Nanobody variants against Cu-Zn superoxide dismutase

The starting design was a 115-residue nanobody that sat against a patch of strands and adjoining loops on Cu-Zn superoxide dismutase, mainly through CDR2 and CDR3. All structures and binding effects here were computed, not measured.

Target: MTFSRLLIAALMLASMPAMAAEKVVAVRAISEAGSGKIIGIIKLSDSEQGLVIAPDLAELPPGQRGFHIHENPNCDALEKDGKKVAGLGAGGHYDPARSSRHEGPSGAGHSGDLPALAVAADGSADQPVVASRLKLADVINRAIVIHAGSDNYSDNPLPLGGGGARIACGIIE

Starting nanobody: QLQLVESGGGLVQAGGSMRLSCAASRNVATMIMGWHRQAPGKQRELVAKIYGYWTRYADSVKGRFTISRDNTKNTVYLQMNSLKVEDTAVYYCAATELDSAKTYWGQGTQVTVSS

Backbone model:
Amino acid sequence: MTFSRLLIAALMLASMPAMAAEKVVAVRAISEAGSGKIIGIIKLSDSEQGLVIAPDLAELPPGQRGFHIHENPNCDALEKDGKKVAGLGAGGHYDPARSSRHEGPSGAGHSGDLPALAVAADGSADQPVVASRLKLADVINRAIVIHAGSDNYSDNPLPLGGGGARIACGIIE
Amino acid sequence: QLQLVESGGGLVQAGGSMRLSCAASRNVATMIMGWHRQAPGKQRELVAKIYGYWTRYADSVKGRFTISRDNTKNTVYLQMNSLKVEDTAVYYCAATELDSAKTYWGQGTQVTVSS
Repeated sequence: MTFSRLLIAALMLASMPAMAAEKVVAVRAISEAGSGKIIGIIKLSDSEQGLVIAPDLAELPPGQRGFHIHENPNCDALEKDGKKVAGLGAGGHYDPARSSRHEGPSGAGHSGDLPALAVAADGSADQPVVASRLKLADVINRAIVIHAGSDNYSDNPLPLGGGGARIACGIIE
Repeated sequence: QLQLVESGGGLVQAGGSMRLSCAASRNVATMIMGWHRQAPGKQRELVAKIYGYWTRYADSVKGRFTISRDNTKNTVYLQMNSLKVEDTAVYYCAATELDSAKTYWGQGTQVTVSS
């Protein structure tokens, strides 16, 4: 009798969906003044090949943009050396192994280093990328950040792939 | 649970205008609202999305269609101008929750553009 009630409870637990396979992240332009207007969304989902990152963004500089998961769920500008720095609240690139290296999406460096974001001539970004070293669960409570520069997947000749200033940010809640 | 109810569809001549409405059963201010359409024999396609004051349009409708919302009425609109026969489809309202990515769909409203 009590066993039947436990079976019902177990069936309810078994029928509950797993953690959502997808998340949608609102992305805002950012500057030293803080977070600005929404420029679009990014859909995140798990696949057999890793984390699928599907942007639907506008108003970005055309070309390849540095594109990274950052450690903190915070897009705020913070002061460093007497200057406000856009998106500094996000911290560094997500690096749970503490590798301290920027080696691109397939390297042994930061796990948060994604394939660069392709931005079309009209400023839109809608080309999905796959982060083979990440799952959705890894990036919950992190930030996804777009940089003003590109990404050569190396700390040479410029640190962190040459991405430089942070120009857009979304919190993955 | 969220319910979405479309209205305003019907028959219209090419070159005409039509306004669709989508009434939500609760507050949708924090959701991505959108219109999709499905023509016979075709896949459902995005027409327009709105989140806050951010909007996105399919290339085929840019300059002709305008999405808007009135959060005090929990209602999303699609103003369709310069309609073409190719705009004939069932139009669906959609609402997407950011945190869960769950999407709610309406039952659809038929839009038929005659030549």

Numbering runs sequentially along each chain, without an antibody scheme. The nanobody's CDR1 touched target I41 through I32, CDR2 covered target A26, I38 through I41 and D56, and CDR3 lay along target E22, K23, V24 and A26. This design was the first incumbent.

The first variant had W to T at position 54. The tryptophan had covered target I38, I39, G40, I41 and D56 and hydrogen-bonded to the I39 backbone. Predicted binding was far weaker, and no reliable bound arrangement emerged. Threonine was probably too small to span that surface.

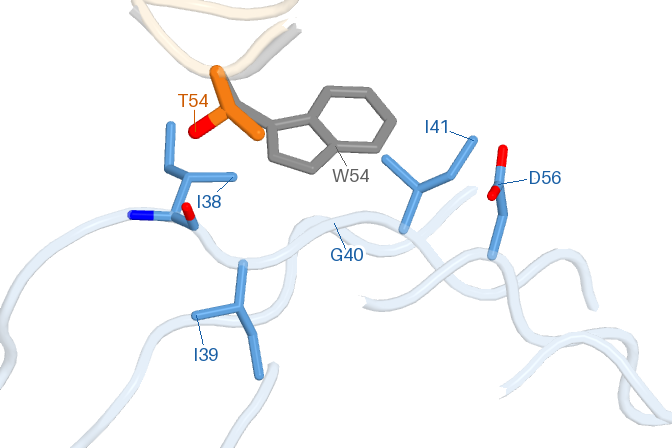
W to T at position 54, overlaid on the earlier pose (old side chain gray, new orange), with target I38 through I41 and D56 in blue. Only one of the repeated predictions is pictured each time, with dashes for its possible hydrogen bonds; the text goes by what most predictions agree on, which may be fewer bonds.

Next came L to D at position 98, where leucine had touched target V24 and A26 and shared a backbone hydrogen bond with V24. This was predicted to diminish binding greatly. The nanobody could not be placed with confidence, perhaps because a carboxylate is costly to strip of water beside nonpolar residues.

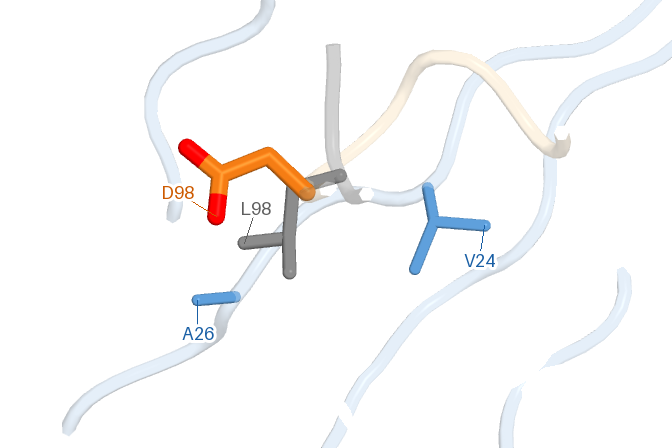
L to D at position 98, overlaid on the earlier pose, with target V24 and A26.

D to L at position 99 replaced a residue that hydrogen-bonded through its backbone to target K23 and held its charge near target E173. The variant was expected to be a much weaker binder, with no dependable pose. Removing a like charge was evidently not sufficient.

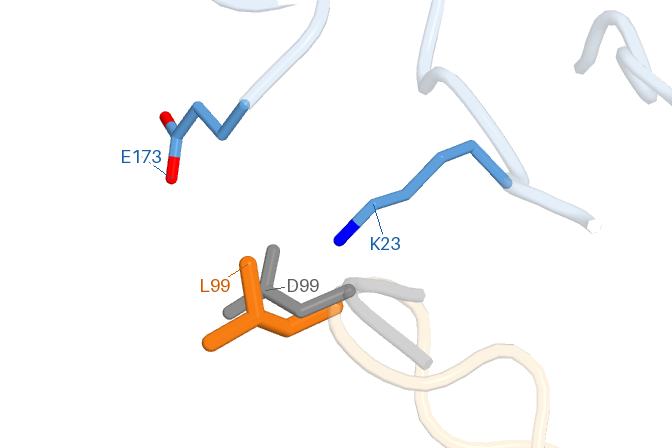
D to L at position 99, with target K23 and E173.

W to Y at position 54 put a different aromatic where the indole had met target I38 through I41 and D56. Predicted binding was much weaker, and the placement was uncertain. Tyrosine probably could not reproduce the indole's breadth and hydrogen-bond geometry.

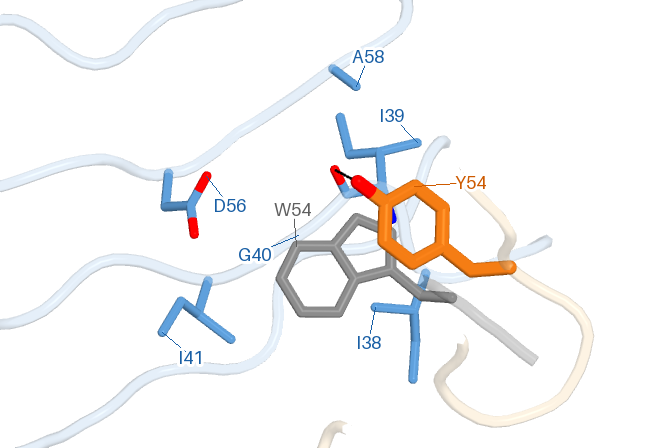
W to Y at position 54, with target I38 through I41, D56 and A58.

K to E at position 49 reversed the charge of a lysine salt-bridged to target D56. It was predicted to weaken binding severely. No trustworthy complex resulted, most likely because attraction had become repulsion.

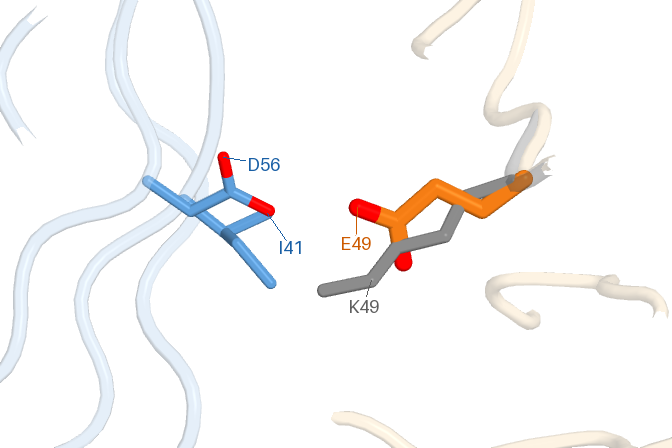
K to E at position 49, overlaid on the earlier pose, with target I41 and D56.

R to H at position 56 changed the nanobody's other salt-bridge partner for target D56, an arginine that also lay against it. Predicted binding was far weaker, without a well-defined pose. Histidine is shorter and mostly neutral, so it presumably could not sustain the pairing.

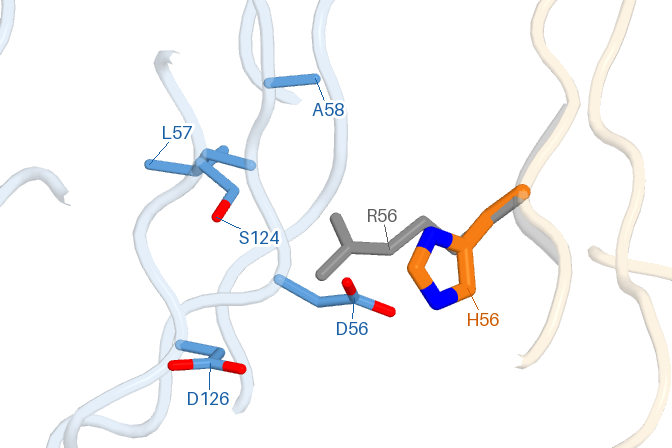
R to H at position 56, overlaid on the earlier pose, with target D56, L57 and A58.

L to E at position 98 put a longer acid where leucine had met target V24 and A26. This too was expected to be a much weaker binder, and its position on the target was unresolved. The result with both acids suggested that charge mattered more than reach.

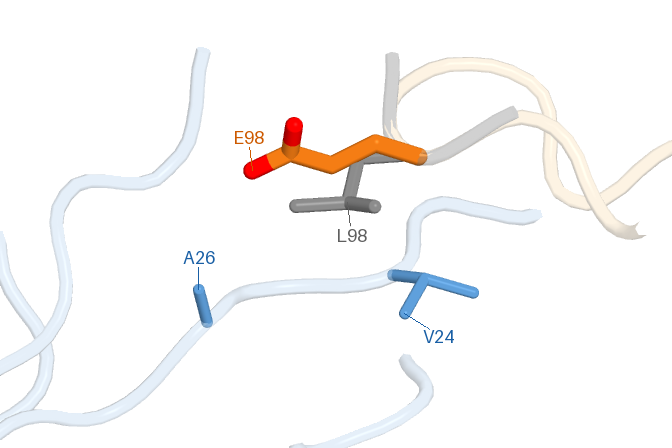
L to E at position 98, with target V24 and A26.

D to P at position 99 again replaced the aspartate that bonded to target K23 and sat near E173. It was predicted to strengthen binding, and the variant became the incumbent. Proline rested against both target residues and made a backbone hydrogen bond with target V24, while nanobody L98 lost its own. Since leucine had also removed the charge, the gain probably depended on proline's compact ring or its restraint of the loop.

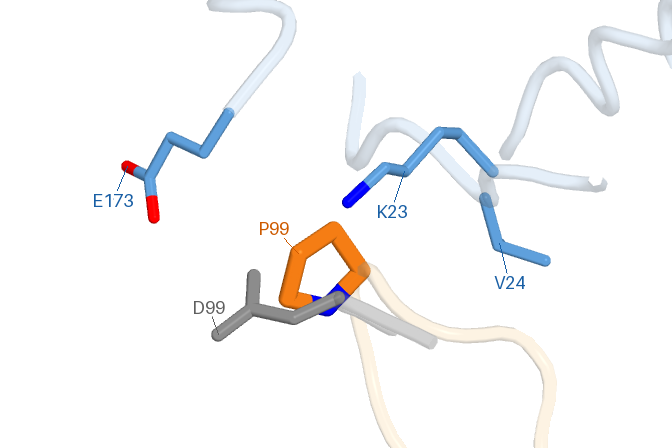
D to P at position 99, with target K23, V24 and E173.

With P99 carried forward, L to F at position 98 enlarged the side chain touching target V24 and A26. Predicted binding was far weaker than the incumbent's, and no convincing pose was found. Hydrophobicity alone seemed insufficient, as the rigid ring may not have fitted.

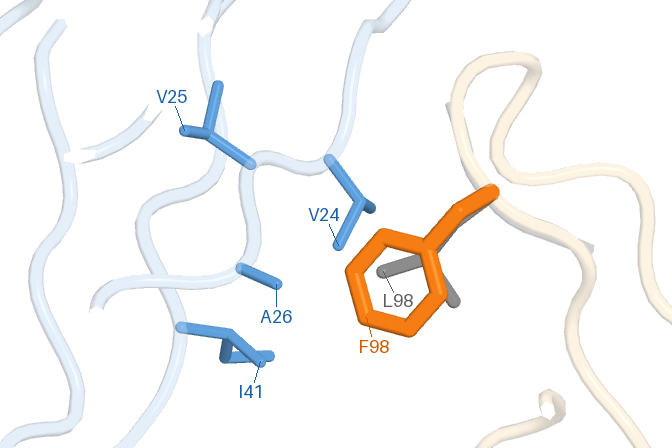
L to F at position 98, with target V24, V25, A26 and I41.

Y to E at position 51 exchanged a ring lying against target A26 and I38 for an acid. The replacement was predicted to diminish binding sharply. It left the bound geometry in doubt, plausibly because a charge suited this nonpolar spot poorly.

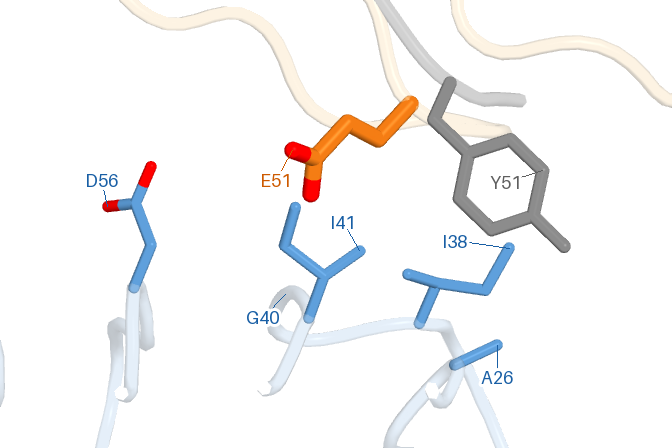
Y to E at position 51, overlaid on the earlier pose, with target A26, I38 and I41.

L to M at position 98 offered a flexible, unbranched side chain where leucine touched target V24 and A26. Predicted binding was essentially unchanged, so the incumbent kept leucine. Methionine contacted only V24, suggesting that a nonpolar chain of similar size there was enough.

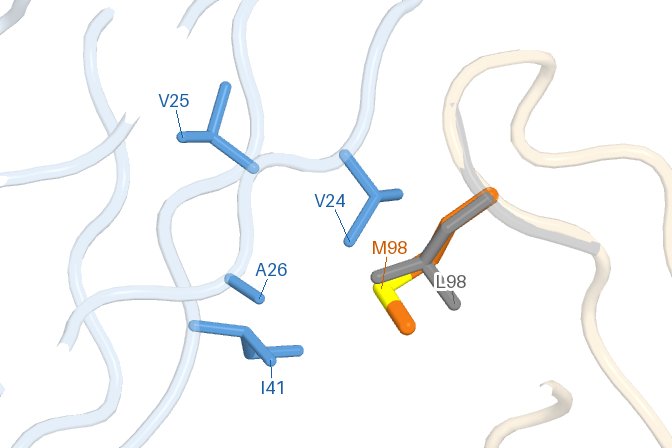
L to M at position 98, with target V24, V25, A26 and I41.

Y to L at position 51 substituted a smaller, aliphatic residue for the tyrosine on target A26 and I38. The variant was expected to be a stronger binder and took over as incumbent. Leucine kept only the I38 contact, so the contacts alone did not explain the gain. A compact hydrophobe may have let the loop seat more comfortably.

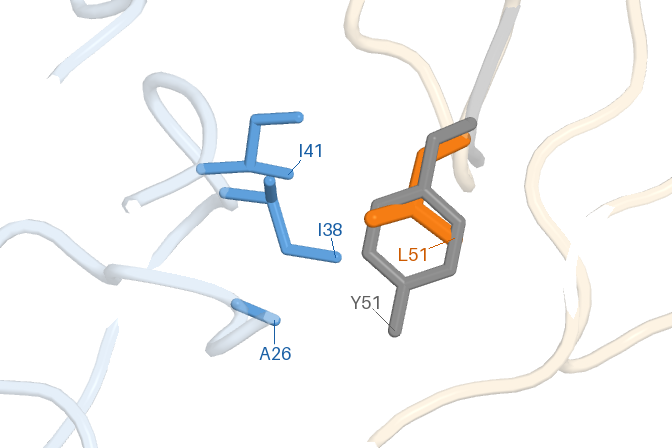
Y to L at position 51, with target A26, I38 and I41.

In the incumbent carrying L51 and P99, W to M at position 54 replaced a tryptophan that touched target I39, G40, I41 and D56 and bonded to the I39 backbone. This was predicted to weaken binding greatly. Methionine touched only G40, probably because it has neither a broad flat face nor a side-chain hydrogen-bond donor.

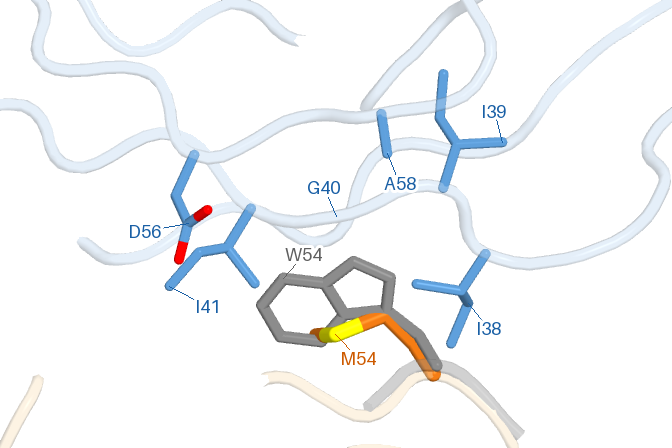
W to M at position 54, with target I38 through I41, D56 and A58.

W to Y at position 54 was then repeated in this newer background, where the indole made those same contacts. Predicted binding was weaker, though by less than with methionine, and tryptophan stayed. Tyrosine lay against target I38, I39 and G40 and hydrogen-bonded to both the backbone and side chain of target D56. These bonds apparently did not make up for losing the I39 hydrogen bond and the I41 contact.

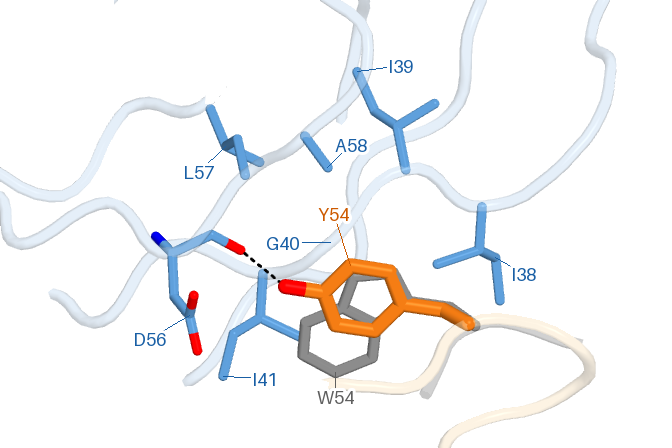
W to Y at position 54, with target I38 through I41 and D56 through A58.

G to E at position 52 added a side chain where glycine had made no consistent contact with the target. The replacement was predicted to boost binding and was carried into the incumbent. Glutamate formed a salt bridge with target R28 and leaned on I38. The acid probably suited this position because it had a positive partner within reach.

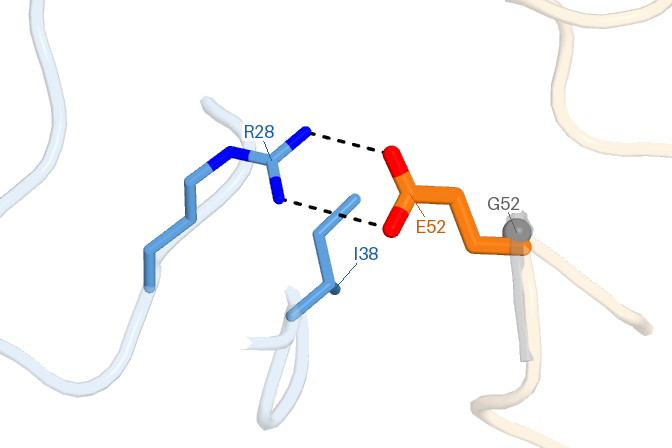
G to E at position 52, with target R28 and I38.

R to Y at position 56 put an aromatic in place of the arginine that lay against target D56 and salt-bridged to it. Predicted binding was much weaker, and the incumbent stood. Tyrosine still touched the aspartate but formed no salt bridge. Together with the histidine result, this pointed to positive charge as the important property.

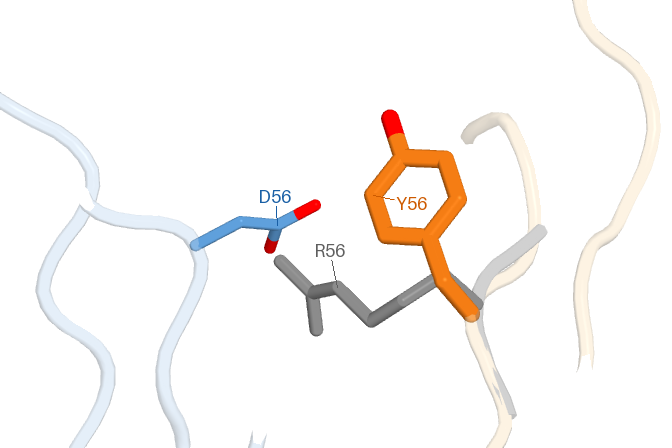
R to Y at position 56, with target D56.

The best design overall combined Y to L at position 51, G to E at position 52 and D to P at position 99. Its predicted binding was far stronger than the starting design's, and its interface was modelled with confidence.

Final nanobody: QLQLVESGGGLVQAGGSMRLSCAASRNVATMIMGWHRQAPGKQRELVAKILEYWTRYADSVKGRFTISRDNTKNTVYLQMNSLKVEDTAVYYCAATELPSAKTYWGQGTQVTVSS

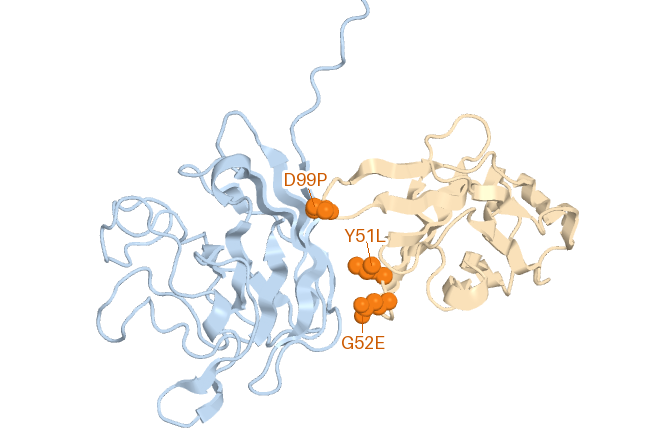
The whole final complex, with the target pale blue, the nanobody pale orange and side chains that differ from the start as orange spheres.

For this target, the predictions favored a nonpolar center flanked by matched charges. In CDR2, that meant tryptophan at position 54 to cover target I38 through I41 and bond to the I39 backbone, and leucine at 51 against target I38. Around them, lysine at 49 and arginine at 56 paired with target D56, and glutamate at 52 paired with target R28. In CDR3, the predictions favored leucine or methionine at 98 against target V24, and proline at 99 beside target K23 and E173. Nanobody I32 and A101 touched target I41 and E22 respectively, but were never varied.

The predictions argued against acids at nanobody positions 49, 51 and 98, phenylalanine at 98, leucine at 99, smaller substitutes for the tryptophan at 54, and giving up the positive charge at 56.